The target was endonuclease III from Gemella, a DNA repair enzyme. Its site combined loops and helices, offering a nanobody exposed backbone, nonpolar side chains and charged groups.

Target sequence: MTGLTNKKLNEKAKKVSKYLDRVFPNVECELNFSNNLELIIAVLLSAQCKDEYVNRATVGLFEKYKTIDDYADAKVNDIEKLIKSLGLYKAKSKNIVGMANMLRDVYDYKIPQTREELIKLPGVGRKTANVVLSVGFGIPAIAVDTHVERVTKLMGLVDMNATPLEVEKKLMEIFPMKDWGKIHHQLIHLGRYKLPARGEKDTDPELERLLIE

Starting nanobody: EVQLVESGGGVVQPGGSLRLSCAASGFTFSDYTMYWYRQAAGIERELIASIAPFGTTVYVKSVKGRFTISRDNSENTMYLQMNSLRAEDTGLYYCAKLRRPPYYYSPYKGNENLYWGQGTLVTVSS

Backbone model:
Amino acid sequence: MTGLTNKKLNEKAKKVSKYLDRVFPNVECELNFSNNLELIIAVLLSAQCKDEYVNRATVGLFEKYKTIDDYADAKVNDIEKLIKSLGLYKAKSKNIVGMANMLRDVYDYKIPQTREELIKLPGVGRKTANVVLSVGFGIPAIAVDTHVERVTKLMGLVDMNATPLEVEKKLMEIFPMKDWGKIHHQLIHLGRYKLPARGEKDTDPELERLLIE
Amino acid sequence: EVQLVESGGGVVQPGGSLRLSCAASGFTFSDYTMYWYRQAAGIERELIASIAPFGTTVYVKSVKGRFTISRDNSENTMYLQMNSLRAEDTGLYYCAKLRRPPYYYSPYKGNENLYWGQGTLVTVSS
């Protein structure tokens, strides 16, 4: 729970951003893709799954299926065989085919560029939509996953009881719009590599000050 | 070669209006999200508005309701209609696009990932 005034909270966000720029200067999306169709599929596959495993599975998948029509006409079972190594692969396969059918039939072969329309696609929640907007289209957005939610609460940037949507809105208030995509990736790395939920933390004096302020 | 040329800046009184233009060439304009940035003296460039290929807009809070970004894909031109101008809106205004498709860039390199215009000066003073 944060007790900071809006002015002090904006000052803290600037310090956090400066810290993240120093320790994570070159982070980017770790999923492999060559276009926005491959991006949305890779992000869909990444649900509850390490990016490394998704990247291994998409080698064969992206070799066999190239277009929206390829996926829309695919048999779900054939996609399952290619992504069998991933958790939830049966649901993910059904969602890929369903998403492709909807892109073809409802969206005229265009991936939607609004959050509201992206969420209507099978398997696409708010986090996935925000990644597609930011990474795929350069549209300012902040995706909130479990890492982002946990570390922003630990750092006192958002209320401990904030929902993921409330976290998203608060982060958009306290960070400059130009940095929203960057902040998303930096916070994930902070939660993954320095402030993991389990195991040893890799802190330093500056991070420890940010955690207690 | 990518070119972004801003125009329409000038001197206006508080409460006044200006319309900026950004003429684009050297790329498929209709495929890209386009951006307006501004820079006041002594401050880093600030992203103030964006417009997606299909017209979705995002604004910073300080200009929302006063500024309107738009695009004409047939003329390869982006616009910024600025109403109810304030002294703090004074600065150099730039249009920008990503140098590479978003999925190949590092967002943390900031301005290095953008093509910039040369800017157009807006001065809001009595």

All structures and binding effects described here were computed, not measured. Numbering is sequential along each chain and follows no antibody scheme.

At the start, the binder's CDR1 hydrogen-bonded to the backbone of target F137 and G138, while CDR2 lay against target Q113, I139 and P140. The framework met target M177 and K178, and CDR3 reached the region around target E28. Each round edited the best design so far, called the baseline.

## Round 1: T56N

Per the model, T56N probably impaired recognition of the target severely. In CDR2, T56 had rested against target T114, but the variant could not be placed reliably. Asparagine lacks threonine's methyl group and β-branching, either of which may have mattered.

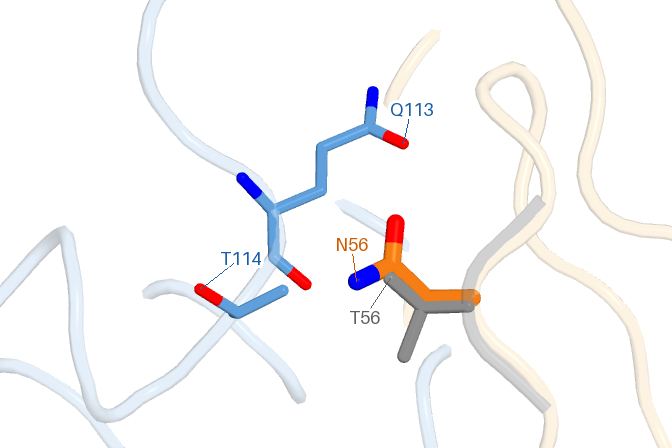
T56N overlaid on the earlier pose near target Q113 and T114, with the old side chain gray, the new one orange and target residues blue. Only one of the repeated predictions is pictured each time, with dashes for its possible hydrogen bonds; the text counts only contacts that most of the models share.

## Round 2: V58M

V58M seemed to diminish predicted affinity. Methionine kept this CDR2 position's contacts with target P140 and M177 and reached W180, but binder S50 lost its contact with P140. The longer side chain may have disturbed the neighbouring fit.

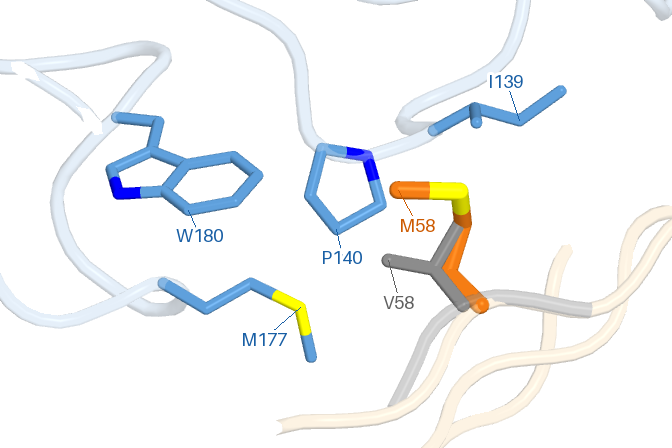
V58M beside target I139, P140, M177 and W180.

## Round 3: V58A

Predicted binding, given V58A, dropped sharply. No dependable pose emerged. Alanine lacks two of valine's methyl groups, so poorer packing on target P140 and M177 was a possible cause.

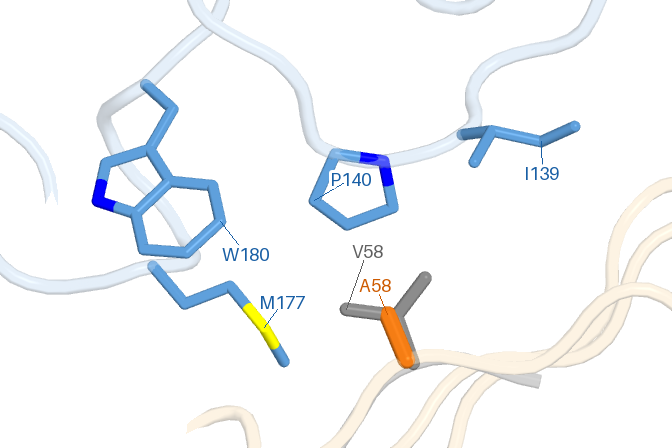
V58A with target I139, P140, M177 and W180.

## Round 4: A52T

According to the model, A52T probably harmed recognition greatly. The small A52 of CDR2 had sat against target I139, and the variant's placement was uncertain. A branched side chain may have been too bulky there.

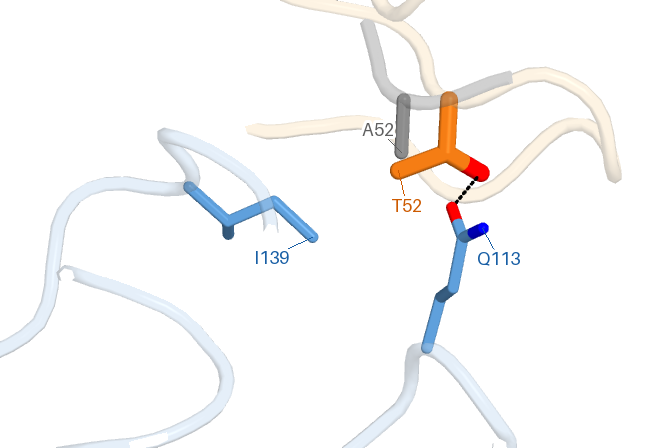
A52T near target Q113 and I139.

## Round 5: K109L

K109L seemed to enhance predicted affinity greatly, and it entered the baseline. In CDR3, lysine had only grazed target N26, and leucine only grazed target K178. Elsewhere, binder Y105 gained packing on target G138, and binder Y108 gained a hydrogen bond to the backbone of target V27. The benefit may therefore have been indirect, with the loop settling differently once a nonpolar residue replaced the charge.

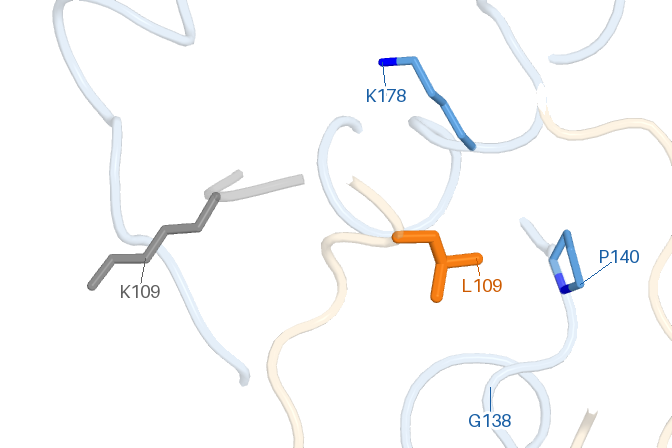
K109L near target G138, P140 and K178, with the old binder overlaid on the new pose.

## Round 6: Y108K

With Y108K, modelled binding dropped. This CDR3 tyrosine had hydrogen-bonded to the backbone of target P25, N26 and V27 and packed against those residues and K182. Lysine kept only the packing on N26, suggesting that a flexible chain was a poor substitute for the broad ring and its hydroxyl.

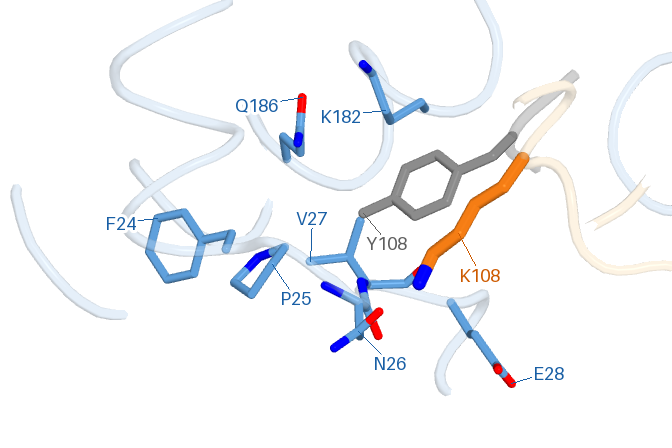
Y108K among target P25, N26, V27 and K182.

## Round 7: A52T

Per the model, A52T, now on the K109L baseline, probably impaired recognition severely again. Threonine kept contact with target I139 and added a hydrogen bond to target Q113, but binder S50 and V58 both came away from target P140. The new bond apparently could not pay for the disrupted packing.

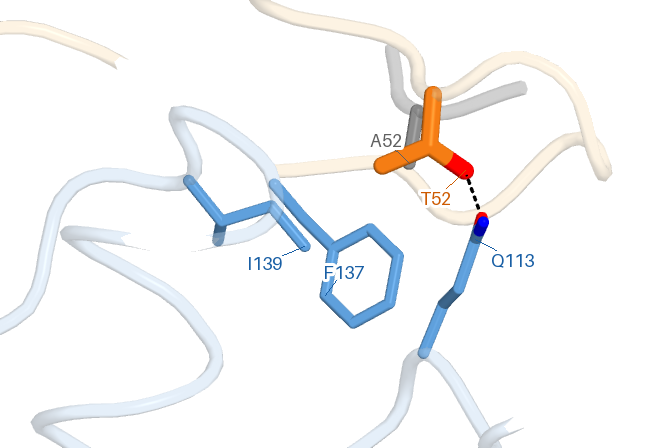
A52T beside target Q113, F137 and I139.

## Round 8: V58A/P102G

V58A/P102G seemed to diminish computed affinity greatly. V58 had packed on target P140 and M177, while P102 in CDR3 had brushed target V135 and G136. The variant had no reliable pose. Since V58A had been very damaging alone, the effect of P102G remained unknown.

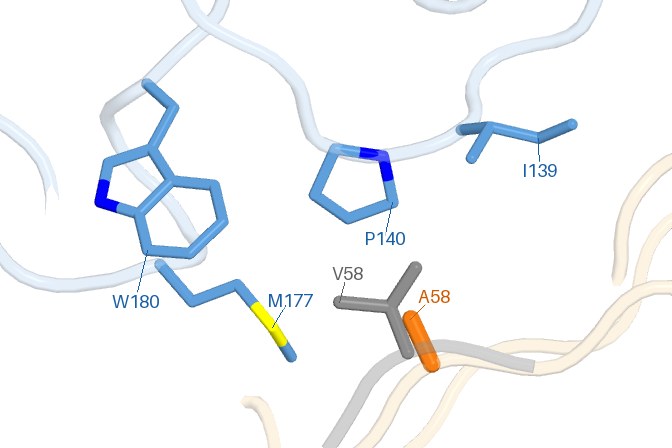
V58A near target I139, P140, M177 and W180.

## Round 9: F54L

Predicted binding, given F54L, rose, and the edit was carried forward. This CDR2 position gave up its contact with target K110 but kept its packing and backbone hydrogen bond with target Q113. Binder Y37, in the framework, gained contact with target K178. The aromatic ring appeared unnecessary beside these polar residues.

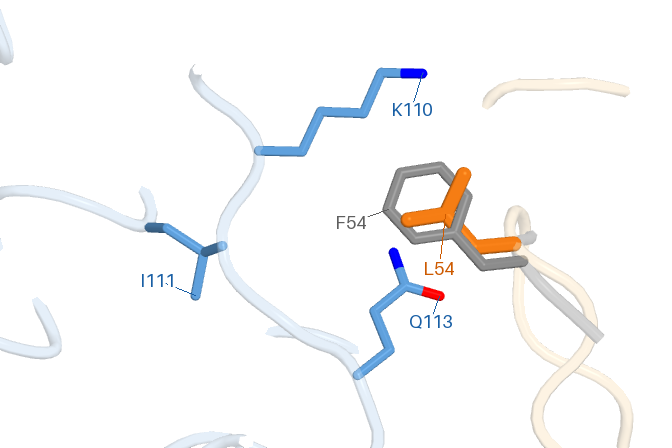
F54L with target K110, I111 and Q113.

## Round 10: L54Q/P107G

By the model's estimate, L54Q/P107G probably enhanced recognition, and both edits joined the baseline. Q54 met target Q113 as leucine had. In CDR3, P107 had packed on target E28, G181 and H185 and shared a backbone hydrogen bond with K182, whereas glycine only skimmed the surface.

Binder P102 gained packing on target G136 and G138, and binder Y103 moved from target S34 to F33. Binder Y37 and Y108 lost packing on target K178 and N26, respectively. Glycine's flexibility may have let CDR3 reseat, but neither edit was tested alone.

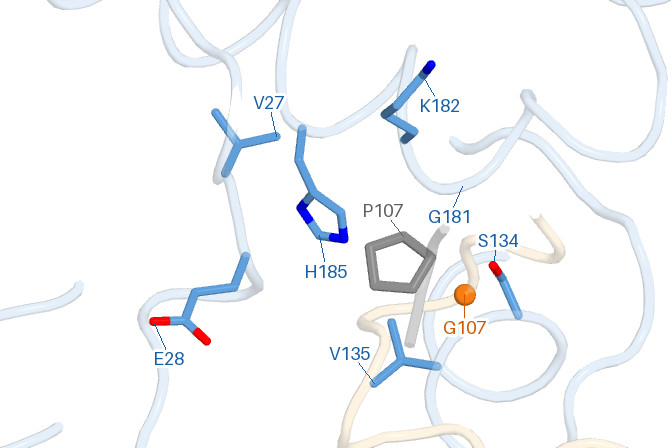
P107G among target E28, S134, V135, G181, K182 and H185.

## Round 11: Y103G

Y103G appeared to lower predicted affinity. The CDR3 tyrosine had packed on target F33 and V135 and bonded backbone to backbone with V135, while glycine made only a backbone hydrogen bond to target G136. Binder P102 also lost its packing. A new salt bridge from binder R100 to target E28 and new contacts from binder Y105 apparently did not compensate.

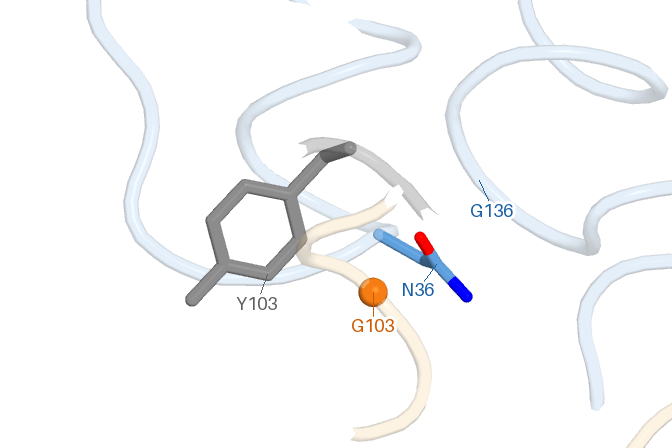
Y103G near target N36 and G136, with the old binder overlaid on the new pose.

## Round 12: V58G/S106F

Given V58G/S106F, computed binding fell. Glycine lost valine's packing on target P140. In CDR3, phenylalanine traded serine's hydrogen bond to the backbone of target C29 for packing on target C29 and F33. Earlier rounds pointed to V58G as the likelier cause, although the contacts did not explain why this pair cost less than V58A.

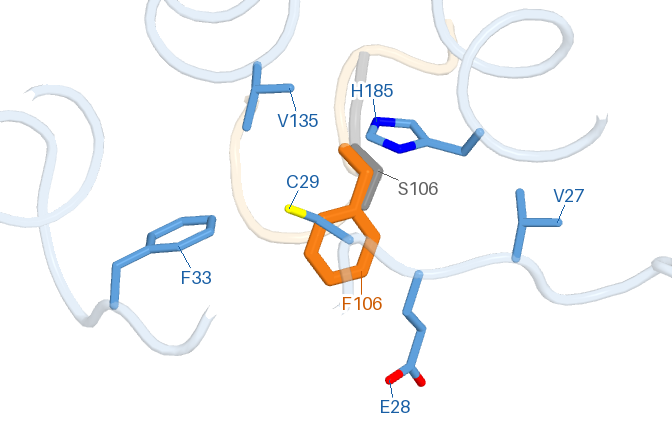
S106F beside target E28, C29, F33 and H185.

## Round 13: A52L/P102L

Per the model, A52L/P102L probably weakened recognition drastically. A52 had touched target I139, and P102 had lain along target G136, F137 and G138, but the variant could not be positioned with confidence. Crowding at binder position 52 would agree with both A52T results, though losing the rigid proline may also have contributed.

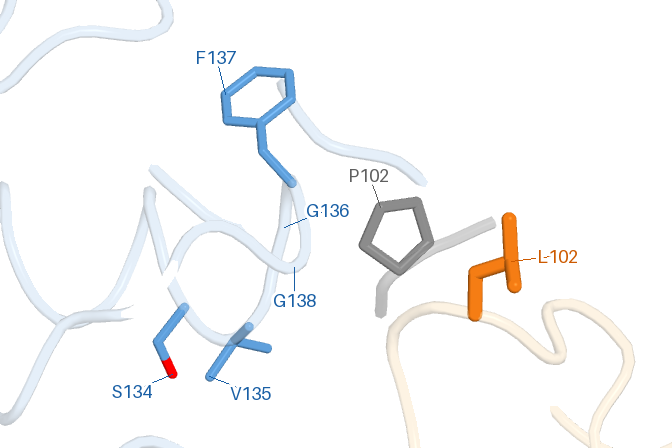
P102L near target V135, G136, F137 and G138.

## Round 14: S50R/L109E

S50R/L109E seemed to reduce modelled affinity greatly. S50 in CDR2 had rested on target P140, and L109 by now had packing and a backbone hydrogen bond with target K178. No trustworthy pose remained. Arginine may have been too large, or glutamate a poor replacement for nonpolar leucine despite the nearby lysine; the effects could not be separated.

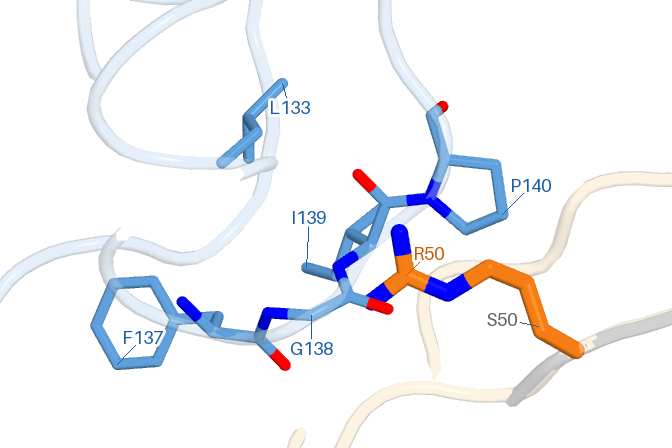
S50R overlaid on the earlier pose near target G138, I139 and P140.

## Round 15: Y59F

Predicted binding, given Y59F, stayed about level, and the baseline was unchanged. Either ring at this CDR2 position made only glancing contact with target M177, so the hydroxyl probably contributed little.

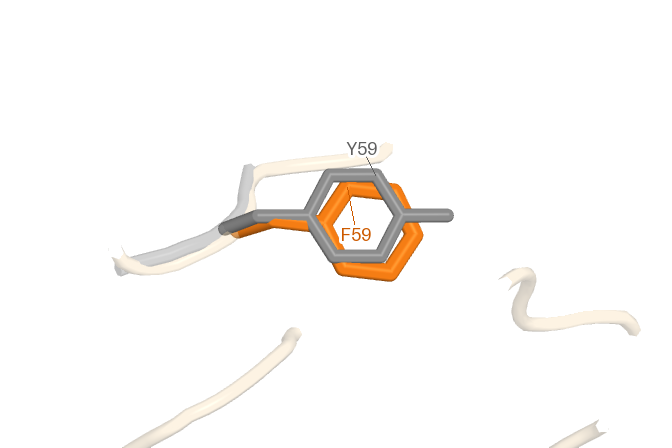
Y59F, with no target residue close enough to be drawn.

## Round 16: Y103F/S106F

In the model, Y103F/S106F probably left recognition intact, and the pair was not adopted. F103 preserved tyrosine's contacts with target F33 and V135, suggesting that the ring mattered more than the hydroxyl. F106 lost the hydrogen bond to target C29 but added packing on target V27, C29 and F33, perhaps an even exchange.

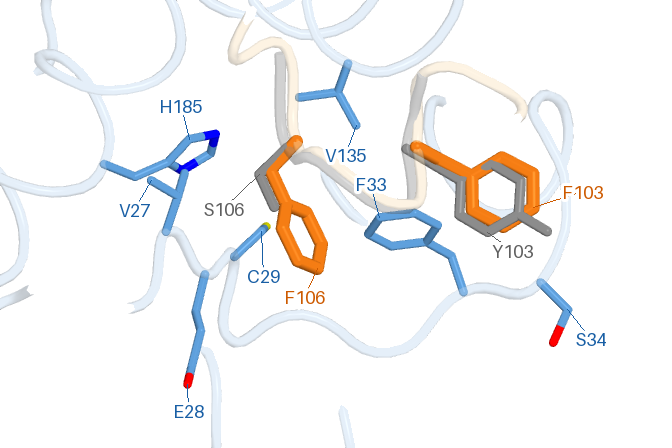
Y103F/S106F among target V27, E28, C29, F33, V135 and H185.

## Round 17: Y35W/V58T

Y35W/V58T seemed to diminish predicted affinity sharply. In CDR1, Y35 had hydrogen-bonded to the backbone of target G138, whereas tryptophan merely lay against it. T58 kept contact with target P140 and reached M177, but brought a hydroxyl into nonpolar surroundings. Either change could have been responsible.

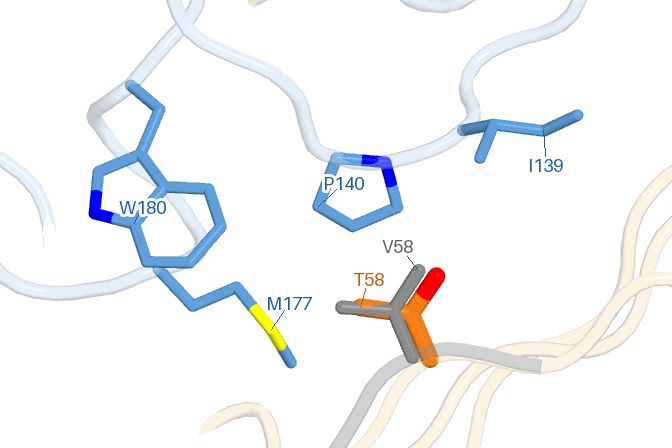
V58T beside target I139, P140, M177 and W180.

## What the predictions favored

The best design came from round 10 and carried F54Q/P107G/K109L relative to the start, which it far surpassed in predicted binding.

Final nanobody: EVQLVESGGGVVQPGGSLRLSCAASGFTFSDYTMYWYRQAAGIERELIASIAPQGTTVYVKSVKGRFTISRDNSENTMYLQMNSLRAEDTGLYYCAKLRRPPYYYSGYLGNENLYWGQGTLVTVSS

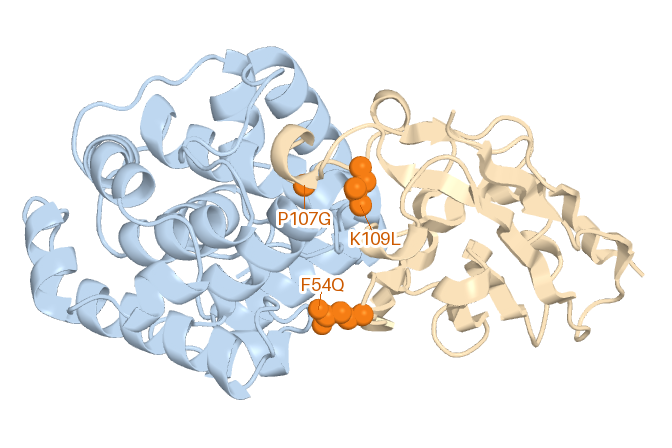
The final complex, with the target pale blue, the binder pale orange and the side chains that differ from the start as orange spheres.

The predictions favored compact binder side chains against target I139 and P140: serine at 50, alanine at 52 and valine at 58. Nearby, they preferred threonine to asparagine at binder position 56, while position 54 held target Q113 through its backbone and needed no ring. Binder T33 and Y35 supplied hydrogen bonds to the backbone of target F137 and G138. In the framework, E44 formed a salt bridge with target K178, and L47 packed on target M177 and K178.

In CDR3, the favored combination was proline at 102, an aromatic ring at 103, tyrosine at 108 and leucine at 109, the last two ending up against target K178. Glycine at 107 was supported only together with Q54, and position 106 accepted serine or, alongside F103, phenylalanine.

The predictions disfavored variants that enlarged binder residue 50 or 52, replaced Y35, V58 or P102, removed the ring at 103 or 108, or placed a charge at 109, although several of these changes were seen only in pairs. Above all, extra contacts did not improve predicted binding when they came at the expense of packing around target P140.